# Shaping a minibinder for ribosomal protein uL18

The target is uL18, a protein of the large ribosomal subunit of Methanosarcina barkeri. The site of interest is a largely helical surface with neighboring strands and loops.

Target sequence: MATGPRYKVPFRRRREGRTNYHLRLKLLISKQDRVVVRKSARNVQIQLIAPTPEGDITYSSAVSSELAKYGYTGVTGNTTAAYLTGLLFGLKSLKKGYEGGILDIGLQASSAGSRVYAALKGIVDSGFEVPCSPEVFPSDERIRGEHIAEYREESSDLPEQFEATKEKIFAEFS

The binder has 92 residues and two helices, and starts without a reliable placement on the target.

Starting sequence: GRERLFEYLREEVRAVRKVANPAMDELRAIAREMIEEIRAAGRREGMSPEEVAALIREVRRENREDIREIRQLARKVIRRKVERVEIALANQ

Modelled complex:
Amino acid sequence: MATGPRYKVPFRRRREGRTNYHLRLKLLISKQDRVVVRKSARNVQIQLIAPTPEGDITYSSAVSSELAKYGYTGVTGNTTAAYLTGLLFGLKSLKKGYEGGILDIGLQASSAGSRVYAALKGIVDSGFEVPCSPEVFPSDERIRGEHIAEYREESSDLPEQFEATKEKIFAEFS
Amino acid sequence: GRERLFEYLREEVRAVRKVANPAMDELRAIAREMIEEIRAAGRREGMSPEEVAALIREVRRENREDIREIRQLARKVIRRKVERVEIALANQ
Repeated sequence: MATGPRYKVPFRRRREGRTNYHLRLKLLISKQDRVVVRKSARNVQIQLIAPTPEGDITYSSAVSSELAKYGYTGVTGNTTAAYLTGLLFGLKSLKKGYEGGILDIGLQASSAGSRVYAALKGIVDSGFEVPCSPEVFPSDERIRGEHIAEYREESSDLPEQFEATKEKIFAEFS
Repeated sequence: GRERLFEYLREEVRAVRKVANPAMDELRAIAREMIEEIRAAGRREGMSPEEVAALIREVRRENREDIREIRQLARKVIRRKVERVEIALANQ
């Protein structure tokens, strides 16, 4: 064989510069599904919702009262509970075959920031895909409940509960 | 009711096809362009007919795989939309 390949075939890499059709099709799935985080004084609820002409449907959900199943005895409406509920929601949704969605915080955004973004961090940590900037997340200290444990004697073990609950949630979905 | 949900499903399926069909057509056009470039390069470089045919077969194989991937993803998206309508009907 006197000669090797002389012509470089312009394969997939050049086509990727023209179109990103695989990404566009995947975005059709995730762009239409909304991740809705709702908080009340007592609880955090997260739903994967899609609209229809007959109203919204829910594919998957988690509420912070479910955390008791995993040994959590802390307040269910705080930043710690929001994160753990997000983690539970993400893992539950992945088990059902749902891979992502778009965060929809509605009219709550300006007043509910840290709990919503704690829940979002839990969702992202589960592997469920939600486009976001990591700059919005609360600190690990706040998520673990270390600030609450400093101020309230009855919550002094909240960081220990956080880690234990997190492990149990991961164990169920591993 | 049901009529609105099925009309919704038809429109959503149409939207998926409006993305997938042009994508497949463009990939077919790119493959044709690459094949013409391979033939032209074969004439300029004095490549054997076997070398030219092997390169063309590889381009055609890659194009078939790409088109198959787009079809499979489009079917996955459509299946999710069917599921959405099924859930909405069950809630009626």

All structures and binding effects here are predictions from computer-modelled interfaces, not measurements. Each round mutates the best design so far, called the template.

## Round 1

Would changing E to D at position 69 and Q to R at position 92 improve our binder? No, it is predicted to be a lateral move.

D69, in the second helix, only grazes the target's H22. R92, at the binder's tail, forms a salt bridge with the target's E54, but the variant has no overall advantage. The starting design remains the template.

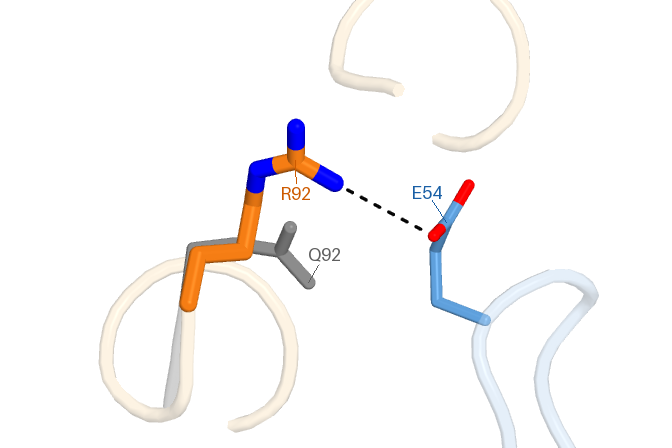
Q to R at position 92 beside the target's E54, with the old side chain gray, the new one orange and target residues blue. In every panel, a dashed line is a polar contact in that particular model; the description keeps to bonds found in a majority of the models.

## Round 2

Any binding penalty from L to K at position 5, V to Y at position 19 and Q to F at position 92? Yes, a penalty is predicted.

The first helix trades aliphatic side chains for a charge and a bulky ring, while the tail becomes more hydrophobic. Neither design docks convincingly, so contacts cannot explain the loss. The mutations are dropped.

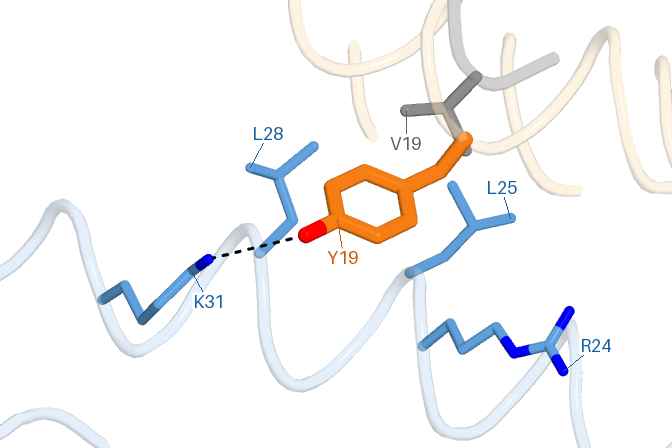
V to Y at position 19, with the target's R24, L25, L28 and K31.

## Round 3

Do P to E at position 22 and K to F at position 81 push affinity up or down? Up, according to the prediction.

The binder now has a credible placement. F81, in the second helix, rests against the target's I29, a natural hydrophobic pairing. E22 only brushes the target's R24, though removing proline may steady the first helix. Either mutation could be responsible, and both enter the template.

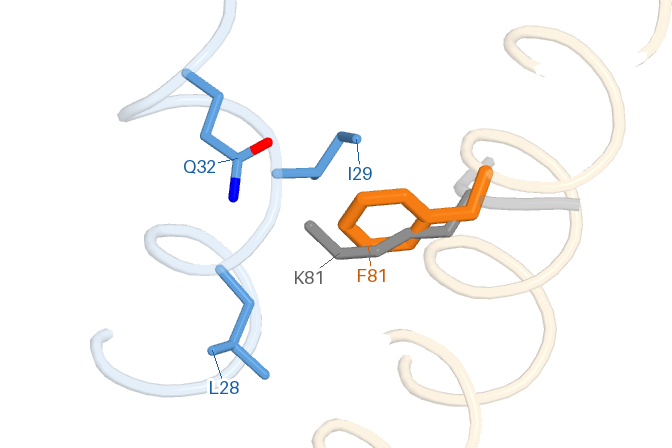
K to F at position 81, with the target's L28, I29 and Q32.

## Round 4

Would swapping the template for a variant with E to H at position 26 and E to Y at position 37 improve binding? No, the computed result is about the same.

In the first helix, position 26 gives up a salt bridge with the target's R24 to pack against and hydrogen-bond with its Y21. Position 37 goes from skimming the target's Y7 to lying against it and bonding to its backbone, while the binder's A41 loses touch with that tyrosine. Gains and losses may cancel, and neither mutation is kept.

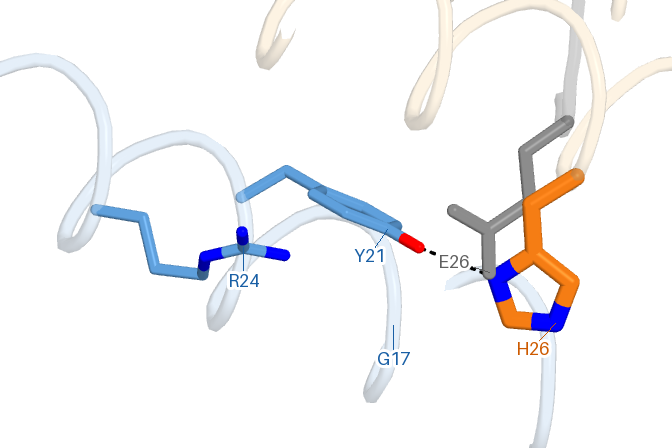
E to H at position 26, with the target's G17, Y21 and R24.

## Round 5

Is there a binding cost to R to Y at position 4 and R to V at position 80? Yes, the predicted cost is large.

In the template's first helix, R4 lies against the target's P53, hydrogen-bonds to its backbone and pairs with the neighboring E54. In the second, R80 covers the target's I29 and Y98 and forms a salt bridge with its D33. The variant has no dependable placement, suggesting that one or both arginines anchor the binder at these acidic residues. Both arginines stay.

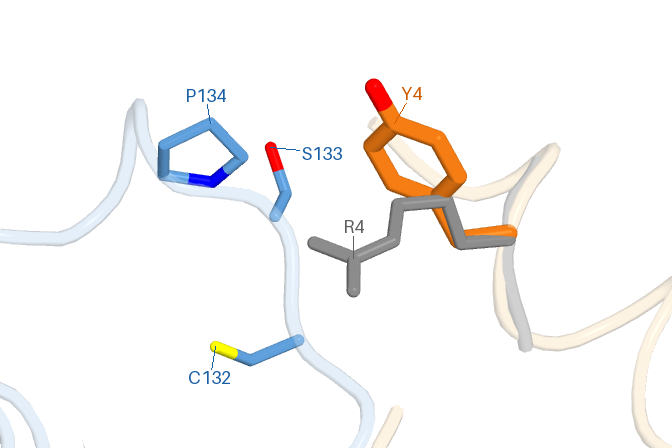
R to Y at position 4, with the old binder laid onto the new pose and the target's C132, S133 and P134 drawn.

## Round 6

Which way does affinity move with L to F at position 27, M to Q at position 34 and I to V at position 70? Neither way, the prediction suggests.

L27 touches the target's Y21, whereas the larger F27 also spreads over its R14, G17 and R18. Q34 exchanges methionine's packing against the target's F11 and R14 for a hydrogen bond to the backbone of its P10. V70 retains contact with the target's Y21, but the binder's R80 loses its salt bridge. These shifts may offset each other, and the template stands.

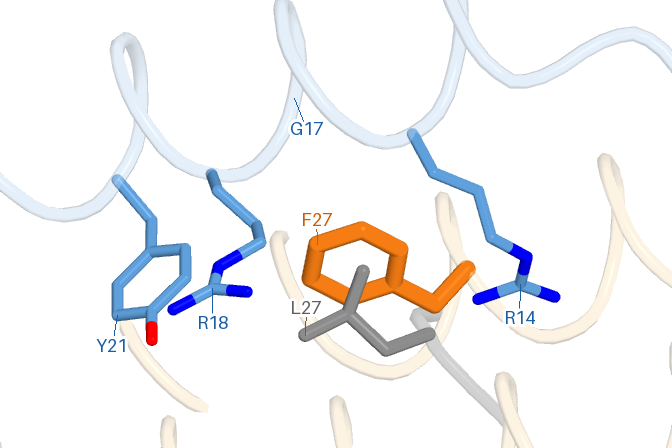
L to F at position 27, with the target's R14, G17, R18 and Y21.

## Round 7

Would L to F at position 27 alone give us a better binder? No, the modelled change is lateral.

The ring leans on the target's R18 in place of leucine's contact with its Y21. Aromatic rings suit arginine, but here one contact seems simply to replace another. The template keeps leucine.

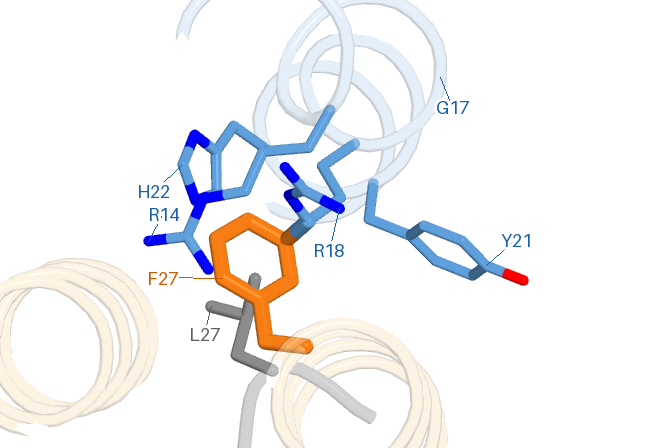
L to F at position 27, with the target's R14, G17, R18, Y21 and H22.

## Round 8

Any penalty from I to V at position 70 on its own? None is predicted, and no bonus either.

Valine is a carbon smaller, yet it still reaches the target's Y21 from the second helix. Contacts elsewhere come and go, and the position appears to tolerate either branched side chain. Isoleucine stays.

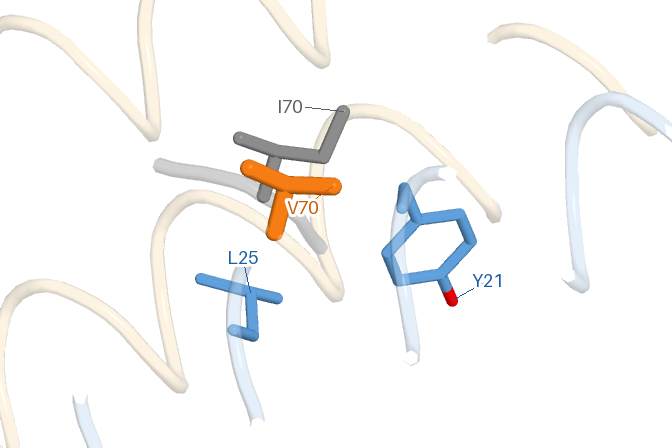
I to V at position 70, with the target's Y21 and L25.

## Round 9

Does affinity rise or fall with V to I at position 19, E to H at position 26, M to E at position 34 and E to M at position 62? It is predicted to rise slightly.

I19 sits against the target's R24, L25 and L28, as valine does. H26 again trades the target's R24 for its Y21. E34 gives up methionine's packing against the target's F11 and R14, instead touching its V9 and forming a salt bridge with that arginine.

From the second helix, M62 covers the target's F11 and R14, where glutamate hardly made contact. Positions 34 and 62 may thus supply charge pairing while preserving hydrophobic cover, though neither is tested alone. All four mutations join the template.

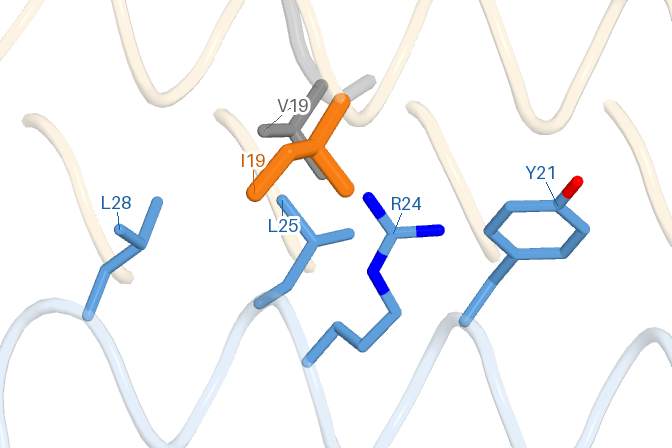
V to I at position 19, with the target's Y21, R24, L25 and L28.

## Round 10

Would adopting K to A at position 18, I to V at position 30 and A to T at position 31 improve our hit? Yes, an improvement is predicted.

All three lie in the first helix. Position 18 has no lasting target contact before or after, and V30 preserves packing against the target's R13 and R14. T31 brings a hydroxyl and hydrogen-bonds to that R14, which alanine scarcely reaches.

Meanwhile, the binder's E22 replaces H26 as hydrogen-bond partner to the target's Y21, and the binder's L27 draws away from the target's R14. The threonine may help, but the credit belongs to the group, which is carried forward.

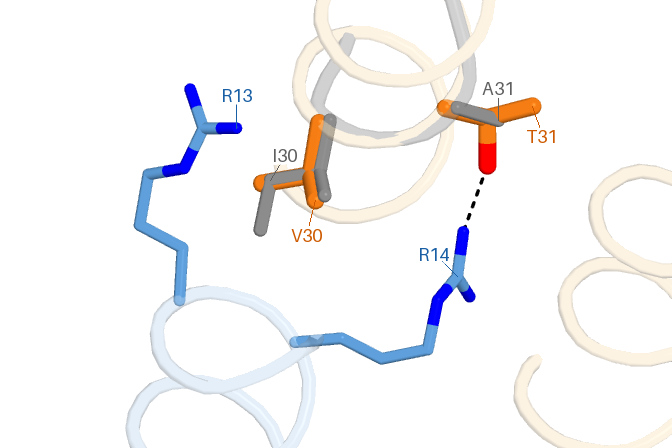
I to V at position 30 and A to T at position 31, with the target's R13 and R14.

## Round 11

Does N to D at position 63 carry a binding penalty? None is expected, nor any benefit.

A negative charge could suit the target's R14, but this second-helix position only skims it with either side chain, and no salt bridge forms between them. The template is unchanged.

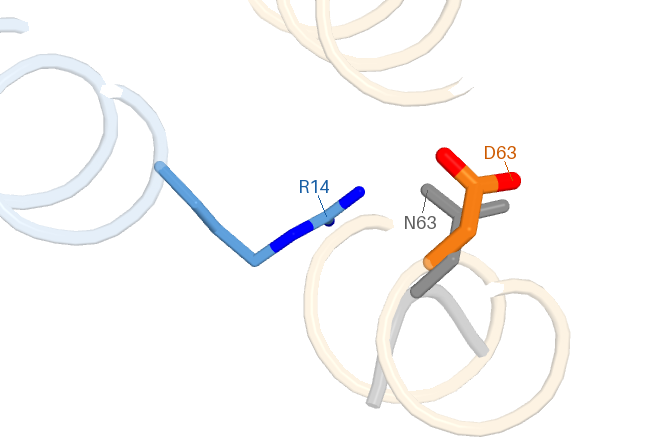
N to D at position 63, with the target's R14.

## Round 12

Is affinity pushed up or down by E to Q at position 34, I to L at position 38, D to Q at position 66 and E to G at position 69? Down, and the predicted drop is large.

The template's E34 forms a salt bridge with the target's R14, its E69 with the target's R18, and its D66 with both. The mutations remove these charges, reshape the side chain touching the target's V9 and put flexible glycine in the second helix. No convincing placement remains. Lost charge pairing is a plausible cause, though the effects cannot be separated, and the variant is discarded.

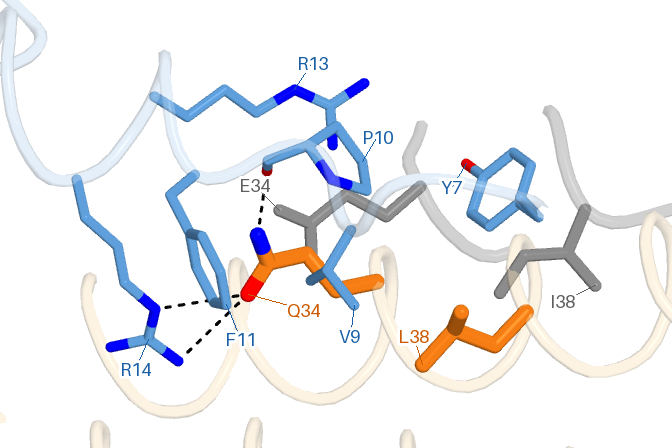
E to Q at position 34 and I to L at position 38, with the target's V9, F11, R13 and R14.

## Round 13

Would L to F at position 27 improve the current template? Yes, predicted binding improves.

Leucine by now only grazes the target's R14, while phenylalanine lies across its R14, G17 and R18. The binder's H26 also gains a hydrogen bond to the backbone of the target's R13.

This mutation brings no gain in round 7, nor in combination in round 6 despite similar ring contacts. Its value therefore seems to depend on the surrounding mutations adopted since. F27 is kept.

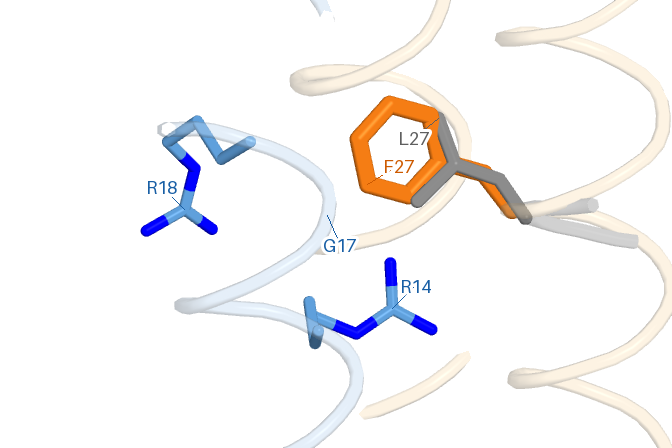
L to F at position 27, with the target's R14, G17 and R18.

## Round 14

Any binding penalty from E to F at position 45? None is computed, and no bonus either.

Near the end of the first helix, a glancing contact with the target's R6 becomes an equally faint one with its Y7. The ring probably finds too little surface to bury, and it is not adopted.

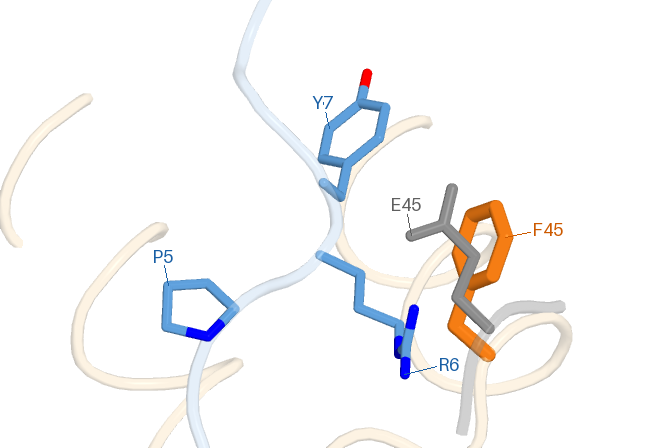
E to F at position 45, with the target's P5, R6 and Y7.

## What does this target want from a binder?

The best design is the one from round 13. It is predicted to bind far better than the start, with moderate confidence in its modelled interface.

Final sequence: GRERLFEYLREEVRAVRAIANEAMDHFRAVTREEIEEIRAAGRREGMSPEEVAALIREVRRMNREDIREIRQLARKVIRRFVERVEIALANQ

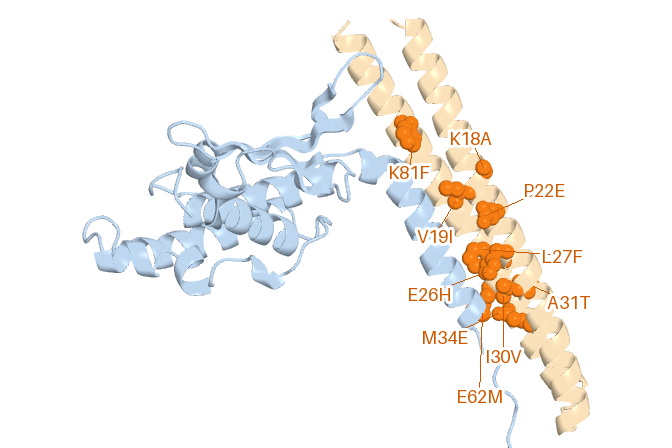
The whole final complex, with the target pale blue, the binder pale orange and side chains that differ from the start as orange spheres.

The predictions favor matching charges at both ends of the site. The binder's acidic E33, E34 and D66 meet the target's basic cluster of R13, R14 and R18, while the binder's R4, R80 and R84 meet the target's acidic E54 and D33. Around the target's R14, the favored combination also includes an aromatic ring at binder position 27, a small branched side chain at 30, a hydroxyl at 31 and methionine at 62.

Between the charged ends, they favor hydrophobic cover: the binder's I19, I70, L73, V77 and F81 line the target's L25, L28 and I29. Nearby, the binder's polar E22 and H26 engage the target's Y21.

The changes to avoid are removing the arginines at binder positions 4 and 80 together, or the acids at 34, 66 and 69 together, since these accompany the largest predicted losses. Mutations at the fringe positions 45 and 63 offer little, while position 27 suggests that a mutation with no effect can be worth retrying once its neighbors change.